# Review of a nanobody designed against an ArsR family regulator

The starting design was a 113-residue nanobody (VHH) set against a helix-loop-helix surface of an ArsR family transcriptional regulator from Thermoprotei. All structures and binding effects here are model predictions, and experiments might show something different.

Target sequence: MVKIKIEDVLPSGERISITLEGREVNKRRIMQILDLLKIMGSPPSFKEEKLGETIWRIIVENYGDGSWFTSRELLLSLERELGINVKLNTVATYLLRFYRRGLLERDKVSGYGIKYRLKAFSTTLT

Starting design: DVQLVESGGGLVQPGGSLRLSCAASESIVRTPRMAWYRQGPGEQRELVAVIFITGRINYADSVKGRFTISRDNAKNMVYLLMSNLRPEDTAVYYCNRRVGGPWGQGTQVTVSS

The predicted pose of the binder on its target:
């Protein structure tokens, strides 16, 4: 049983929490939820929102099985799969933002910096 | 869409070995990660092993030390060498680039005496 919890604070100050639960996480449904959050919030700068949304989509598409990844591995995914060229520091900044929003967990890897994965999902019924 | 075809499964005795193969319909030279998953009877599909284009490899704890994932970019192949097989390794094994599918038919591995 896999449970994904997506949390955000809207520009109005409202806190949103969306929980998706099932035997397997459907990538398409997660993207639909992210699109909904974009519609509900006032848009940030267009460039920043598109990059962050794209980075999040790649995280879910490639690492939604709970595997650990580093900022360098994510950077390579962005470059090789989508043709996006950004600095490693930029990717690291978005990962920190996702972590602070409760979407990722992290762990320190000796000699490689920080590794991340999608936050462990609760099987608790509500 | 890249098609991935799993093969190499079969019936094997406990302690035996098998090598699973994953043939890709397109070049995998630039593919950032490839992974093997398995699904036992009545169970959820679980990650078994992942190999990144950087050379980094992760294994599930249950298979660490017994299974070896590798990739051969020239042949567009990903392999899973399974050694010291146990009855709990019985499952349909799948390879994939991405969690979101699509999933192939997989290859059945059955470990029984």
């Amino acid at each position: 049983m896999v449970k994904i919890k997506i949390e955000d604070v809207l520009p109005s100050g409202e806190r949103i929490s969306i929980t998706l639960e099932g035997r397997e996480v459907n990538k398409r449904r997660i993207m639909q939820i992210l699109d909904l959050l974009k519609i509900m919030g006032s848009p940030p700068s267009f460039k920043e929102e598109k990059l962050g949304e794209t980075i999040w989509r790649i995280i879910v598409e490639n690492y939604g099985d709970g595997s650990w990844f580093t900022s360098r591995e994510l950077l390579l995914s962005l470059e090789r799969e989508l043709g996006i060229n950004v600095k490693l520091n930029t990717v690291a900044t978005y990962l920190l933002r996702f972590y602070r929003r409760g979407l990722l967990e992290r762990d320190k890897v000796s000699g490689y910096g920080i590794k991340y994965r999608l936050k462990a999902f609760s099987t608790t019924l509500t | 869409d890249v098609q991935l075809v799993e093969s190499g499964g079969g019936l094997v005795q406990p302690g035996g070995s098998l090598r699973l193969s994953c043939a890709a319909s397109e070049s995998i030279v630039r593919t950032p990660r490839m992974a093997w998953y398995r699904q036992g009877p009545g169970e959820q599909r679980e990650l078994v092993a992942v190999i990144f284009i950087t050379g980094r490899i992760n294994y599930a704890d249950s298979v660490k030390g017994r299974f070896t994932i590798s990739r051969d970019n020239a042949k567009n192949m990903v392999y899973l060498l399974m050694s010291n097989l146990r009855p709990e390794d019985t499952a349909v094994y799948y390879c994939n680039r991405r969690v979101g599918g699509p999933w192939g038919q997989g290859t059945q591995v059955t470990v029984s005496s």

Numbering runs sequentially along each chain, not by an antibody scheme.

In CDR1, Arg33 reached from the end of one target helix into the loop after it, contacting Asn62, Tyr63, Asp65 and Ser67. Framework residues Tyr37 and Leu47 also met target Asp65. Binder Arg30 and Pro32 lay along the second helix, near target Arg80 and Glu81. In CDR2, Phe52 and Arg56 converged on target Glu73. In CDR3, Arg98 paired with target Glu61 and Glu81, while Val99 made a backbone hydrogen bond to that same Glu61.

Each candidate was built on, and compared with, the working design, meaning the best so far.

## 1. P32L, R33K and G55D

Pro32 had rested on target Ser77 and Glu81. Arg33 had hydrogen-bonded to the target's Asn62 backbone and Ser67, packed against Asn62 and Tyr63, and formed a salt bridge with Asp65. Gly55, in CDR2, had no lasting contact.

The candidate ranked better and became the working design. Leu32 kept Glu81, Lys33 kept the Asn62 hydrogen bond, Tyr63 packing and Asp65 salt bridge, and Asp55 made no steady contact. Binder Phe52 gained target Ser67 and Trp68, and Ile53 gained target Arg80, although Arg30 and Arg56 lost some packing. CDR2 may have settled more closely, but no single substitution could be credited.

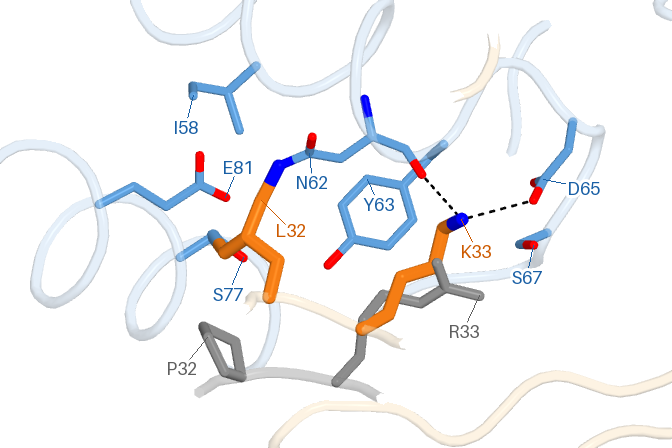
R33K and P32L near target Asn62, Asp65 and Glu81, with old side chains gray, new ones orange and target residues blue. Dashes in these pictures mark polar contacts in a single prediction; the text goes by what most predictions agree on, which may be fewer bonds.

## 2. L32Y

Leu32, in CDR1, had packed against target Glu81. Tyrosine was predicted to be advantageous and was carried forward.

It kept that contact while its neighbors gained others: Arg30 made a backbone hydrogen bond to target Arg80, Thr31 packed against the same arginine, and Ile53 reached target Ser77. The broad ring probably helped seat CDR1 along the helix.

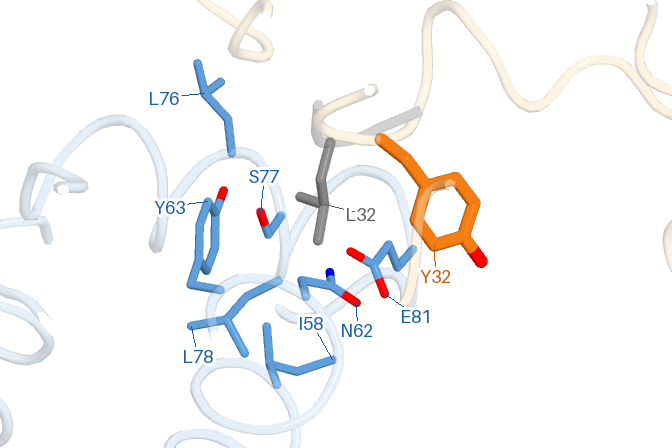
L32Y beside target Ser77, Leu78 and Glu81.

## 3. R30S, T31L and K33R

Arg30 and Thr31 had both engaged target Arg80, and Lys33 had held target Asn62, Tyr63 and Asp65. The candidate ranked far worse and was dropped.

It could not be placed reliably on the target. Both ends of the CDR1 contact had changed, so the cause was unresolved.

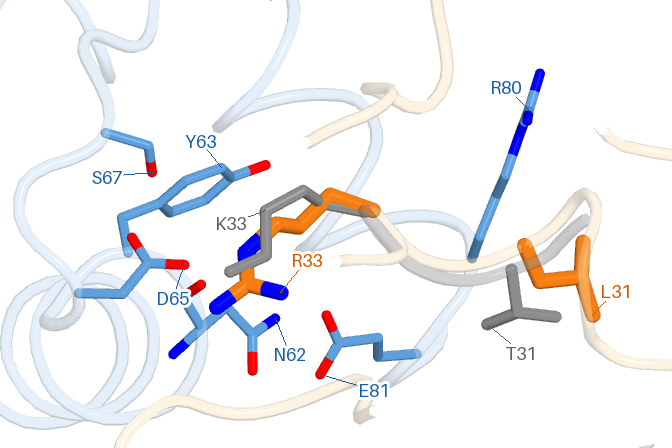
K33R and T31L overlaid on the earlier pose, near target Asp65 and Arg80.

## 4. T31N

Thr31 had lain against target Arg80. With asparagine, predicted binding was stronger, and this became the working design.

Asn31 packed against the same arginine, so the contacts did not explain the gain. An amide without threonine's branch near the backbone may have suited the loop's shape.

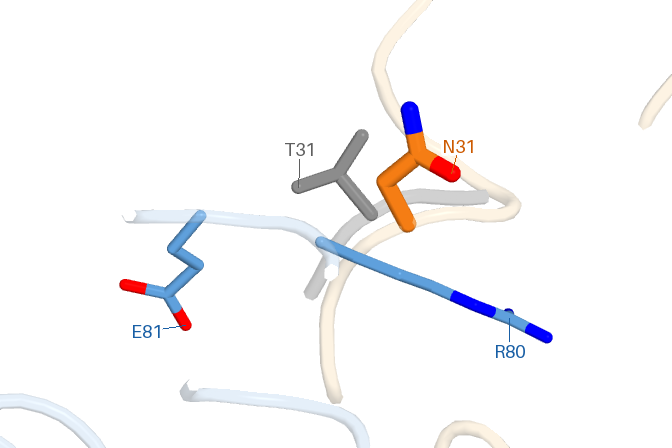
T31N next to target Arg80 and Glu81.

## 5. Y32K

Tyr32 had covered target Glu81. Lysine ranked worse and was not kept.

Lys32 formed a salt bridge with Glu81, and Lys33 and Ile53 picked up some packing. However, the bond from Arg30 to target Arg80 disappeared, as did Ile53's contact with target Ser77. Both had arrived with tyrosine, suggesting that the ring's support of its neighbors mattered more than a charge pair.

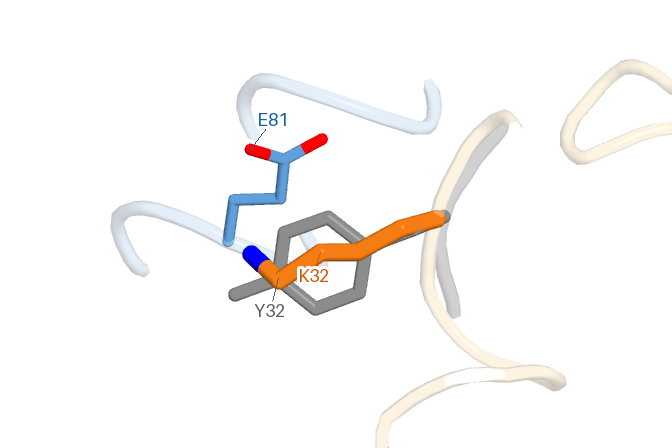
Y32K facing target Glu81.

## 6. N31E, A35K and V99H

Asn31 had contacted target Arg80, and Ala35 had grazed target Asp65. Val99 had bonded to the target's Glu61 backbone and packed on Gly64 and Asp65.

Together, the substitutions were predicted to be severely damaging, and no dependable pose emerged. Although the new charges complemented nearby target residues, two larger side chains may have crowded the Asp65 loop.

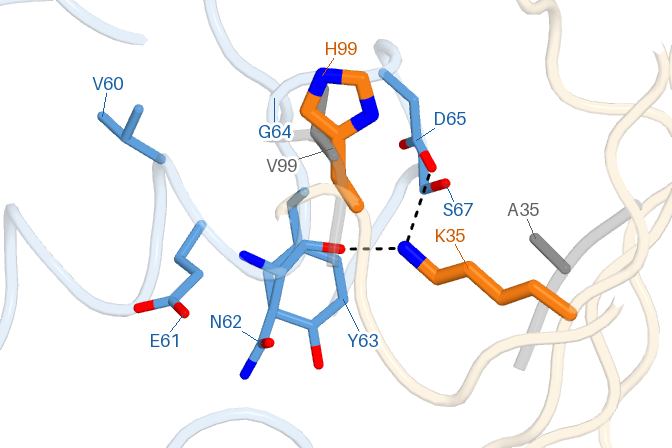
V99H and A35K around target Glu61, Gly64 and Asp65.

## 7. F52P, R56H and R97N

Phe52 had packed against target Tyr63, Ser67, Trp68, Phe69 and Glu73. Arg56 had bonded to the target's Trp68 backbone and paired with Glu73, despite the like charge of target Lys115 nearby. Arg97, in CDR3, had only brushed target Asn62.

Predicted binding was much weaker. Pro52 scarcely reached Glu73, His56 had no steady partner, and Asn97 stayed marginal. Ile53 also left the target helix. New contacts from binder Asn31, Val50 and Arg98 apparently could not offset the loss of CDR2's grip.

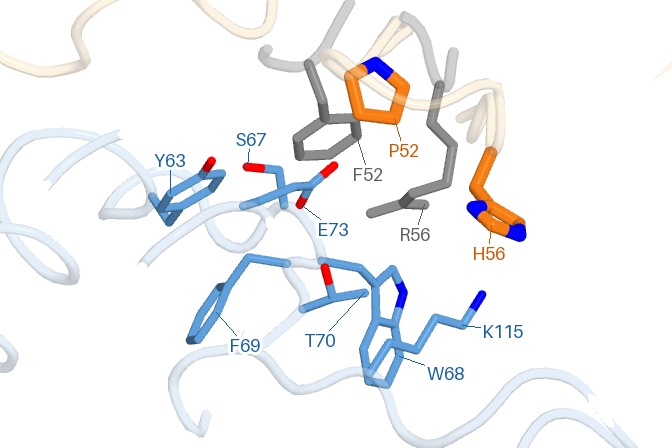
F52P and R56H opposite target Tyr63, Trp68 and Glu73.

## 8. R56K

Arg56 had linked the target's Trp68 backbone and Glu73. Lysine ranked far worse, leaving the nanobody without a well-defined position.

Positive charge alone was therefore insufficient. Arginine's longer reach and multiple hydrogen-bond donors probably let it serve both partners at once.

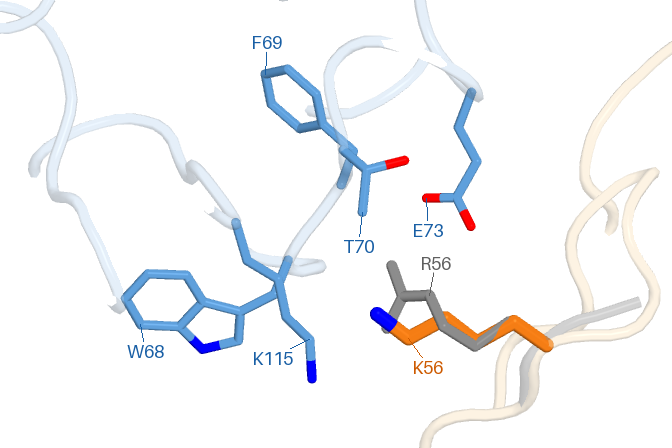
R56K overlaid on the earlier pose, near target Trp68 and Glu73.

## 9. N31D, K33L and V50Y

Asn31 had touched target Arg80, Lys33 had paired with target Asp65, and Val50, in CDR2, had skimmed target Ser67. Predicted binding was far weaker, with no reliable placement.

Leucine could make neither a salt bridge nor a side-chain hydrogen bond. That was a plausible cause, though the other substitutions may have contributed.

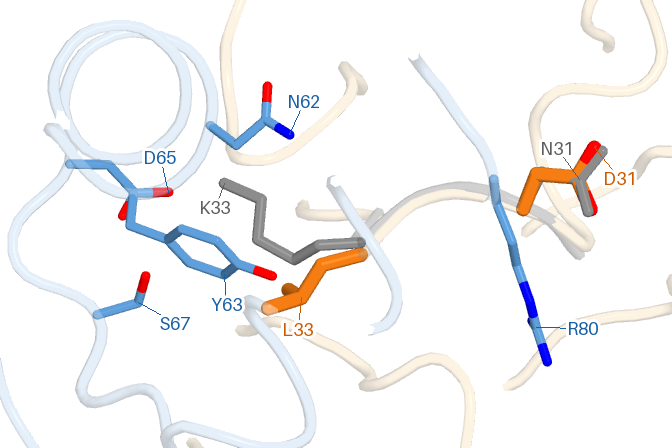
K33L and N31D overlaid on the earlier pose, near target Asp65 and Arg80.

## 10. R56F

Arg56 had supplied polar contacts to target Trp68 and Glu73. Phenylalanine was predicted to be highly damaging, and the pose became uncertain.

Although target aromatics lay nearby, this site seemed to need donors for a backbone carbonyl and a carboxylate, which a phenyl ring lacks.

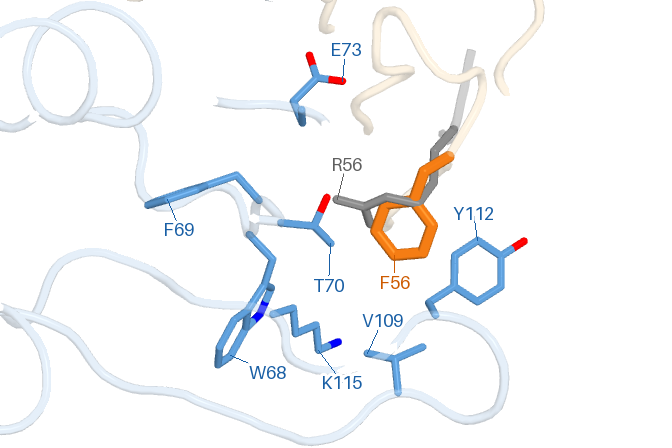
R56F among target Trp68, Phe69, Glu73 and Lys115.

## 11. R30L, R56I and N58L

Arg30 had made a backbone hydrogen bond to target Arg80, Arg56 had held target Trp68 and Glu73, and Asn58, in CDR2, had lightly touched that tryptophan.

The candidate ranked much worse and found no convincing pose. Given the single substitutions at position 56, losing that arginine could have been enough.

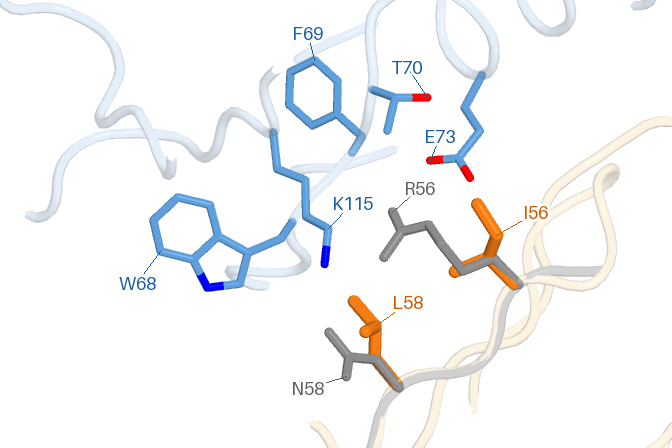
R56I and N58L overlaid on the earlier pose, near target Trp68 and Glu73.

## 12. R56Y

Arg56 had paired with target Glu73 while bonding to the target's Trp68 backbone. With tyrosine, predicted binding was far weaker and no clear arrangement emerged.

A lone, uncharged hydroxyl apparently could not replace the guanidinium group.

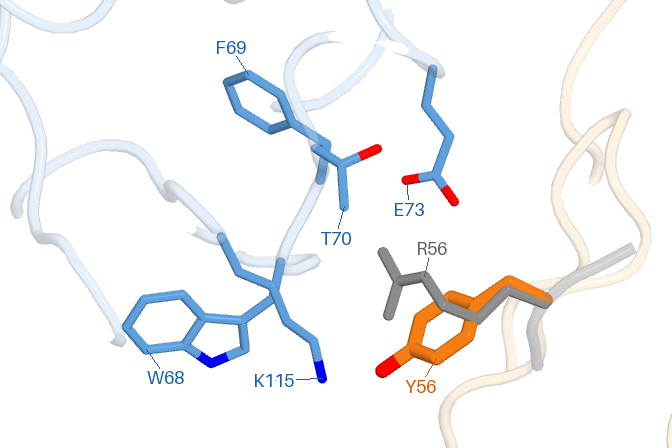
R56Y overlaid on the earlier pose, beside target Trp68, Glu73 and Lys115.

## 13. N31Y

Asn31 had packed against target Arg80. Tyrosine ranked far worse.

It still packed against Arg80, leaving the drop unexplained by contacts. Since threonine and asparagine had both fared better, a bulky ring may have fitted this part of CDR1 poorly.

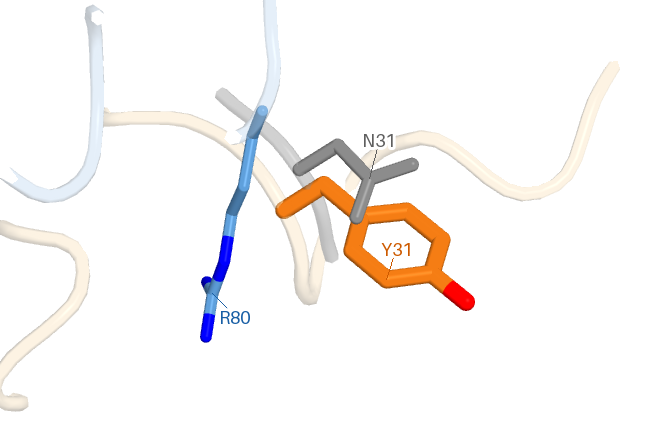
N31Y against target Arg80.

## 14. N31D, Y32I and R56Y

Asn31 and Tyr32 had rested on target Arg80 and Glu81, while Arg56 had engaged target Trp68 and Glu73. The combination was predicted to be very damaging and gave no trustworthy pose.

R56Y had done the same alone, so little could be learned about the CDR1 substitutions.

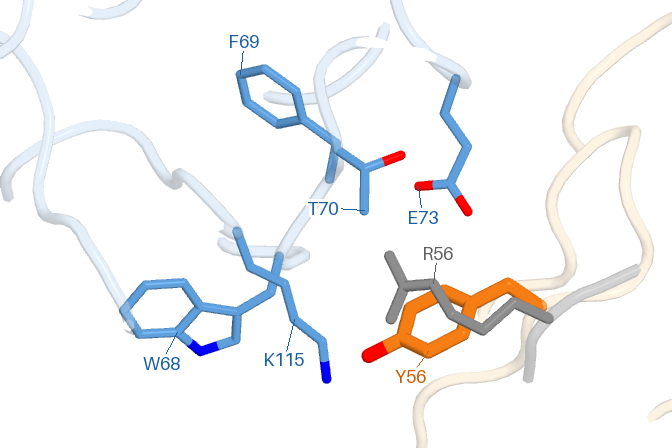
R56Y overlaid on the earlier pose, with target Trp68 and Glu73.

## 15. G101S

Gly101, in CDR3, had no persistent target contact. Serine ranked worse and was set aside.

It made no steady contact either, though binder Arg98 gained packing and a salt bridge with target Glu61. The contacts did not account for the decline; the loop may have relied on glycine's backbone freedom.

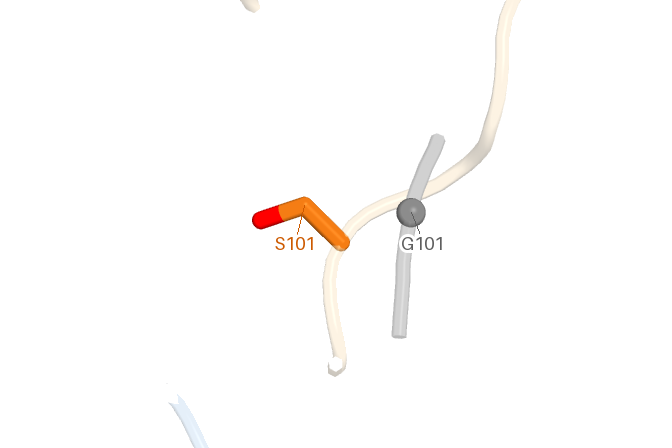
G101S, with no target residue close enough to be drawn.

## 16. Y32F, R56N and N58R

Tyr32 had packed on target Glu81, Arg56 had bridged target Trp68 and Glu73, and Asn58 had sat at the edge of that tryptophan. Predicted binding was much weaker, and the nanobody could not be placed with confidence.

An arginine two positions along did not appear to replace Arg56. The importance of Tyr32's hydroxyl remained open.

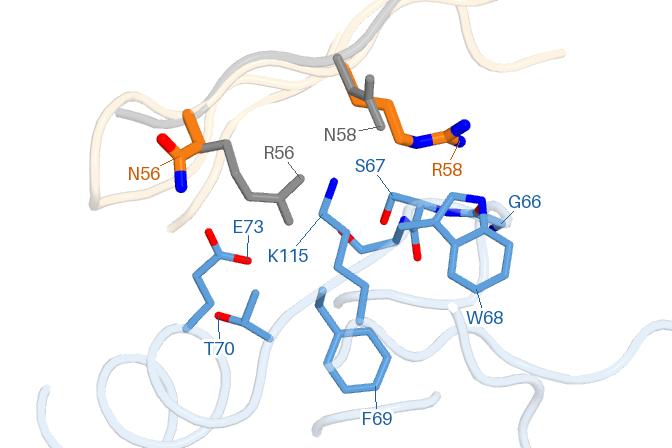
R56N and N58R overlaid on the earlier pose, near target Ser67, Trp68 and Glu73.

## 17. A35F

Ala35, at the end of CDR1, had just reached target Asp65. Phenylalanine ranked far worse, with no settled pose.

Binder Lys33, Tyr37, Leu47 and Val99 already surrounded that aspartate, probably leaving no room for a ring.

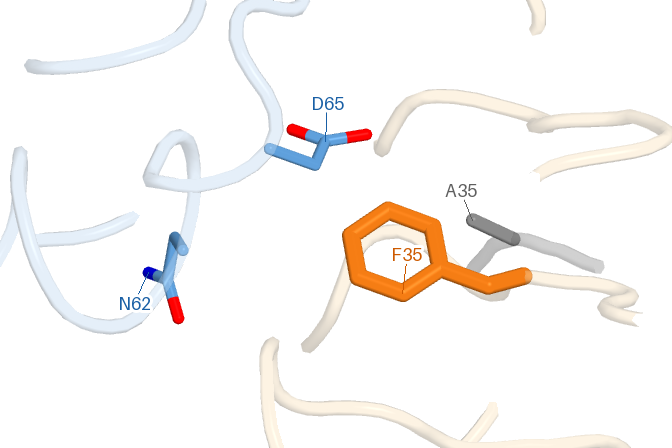
A35F close to target Asn62 and Asp65.

## 18. K33R

Lys33 had bonded to the target's Asn62 backbone, packed on Tyr63 and paired with Asp65. Restoring the original arginine was predicted to be strongly damaging.

Arg33 kept all these contacts, so they offered no explanation. The smaller lysine tip may have fitted better. This result suggested that R33K had contributed in the first candidate, although the surrounding sequence had since changed.

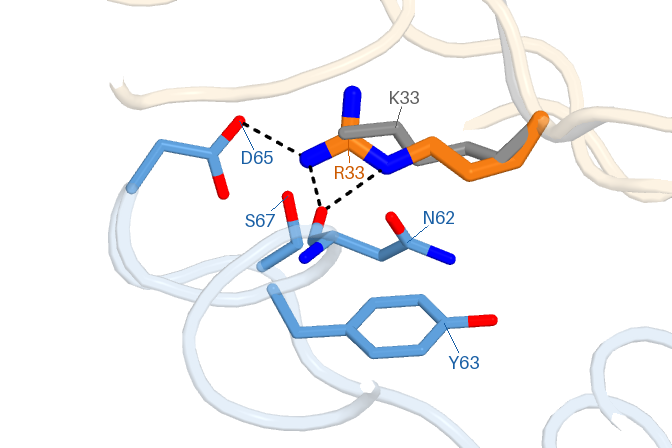
K33R near target Asn62, Tyr63, Asp65 and Ser67.

## 19. Y32G, K33P and R98Y

Tyr32 had packed against target Glu81, Arg98 had formed a salt bridge with it, and Lys33 had held target Asn62, Tyr63 and Asp65. The candidate ranked far worse and lacked a credible pose.

It removed a ring and two positive charges facing acidic residues, and probably reshaped CDR1. These effects could not be separated.

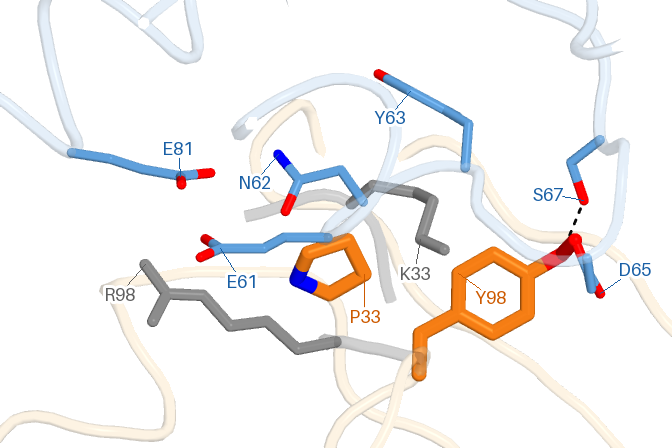
R98Y and K33P near target Glu61, Asp65 and Glu81.

## The final design and what the target wants

The best design was candidate 4, carrying T31N, P32Y, R33K and G55D relative to the start. Its predicted binding was far stronger than the starting design's, with moderate confidence in the modelled interface.

Final design: DVQLVESGGGLVQPGGSLRLSCAASESIVRNYKMAWYRQGPGEQRELVAVIFITDRINYADSVKGRFTISRDNAKNMVYLLMSNLRPEDTAVYYCNRRVGGPWGQGTQVTVSS

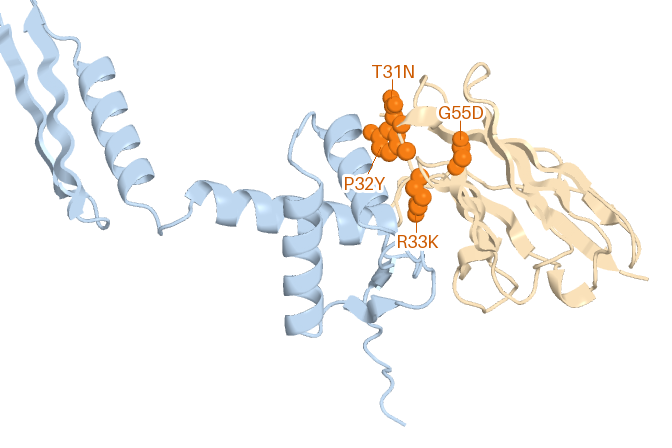
The whole final complex, with the target pale blue, the binder pale orange and side chains that differ from the start as orange spheres.

The predictions favored a particular positive side chain at each of two acidic sites: lysine at binder position 33 for target Asp65, and arginine at 56 for target Glu73 and the Trp68 backbone. Along the second helix, they favored a compact asparagine at 31 against target Arg80 and tyrosine at 32 over target Glu81.

Binder Phe52 supplied broad aromatic packing, Ile53 lay on target Leu76, Ser77 and Arg80, and Thr54 hydrogen-bonded to target Glu73. Binder Tyr37, Leu47 and Val99 enclosed the Asp65 loop, and Arg98 paired with target Glu81. None of these was varied alone, nor was Asp55, so their individual value was uncertain.

The predictions argued against interchanging lysine and arginine at 33 or 56, placing rings at 31, 35 or 56, and giving up Gly101. They also cautioned against trusting an added salt bridge, since candidates that gained one could still rank worse.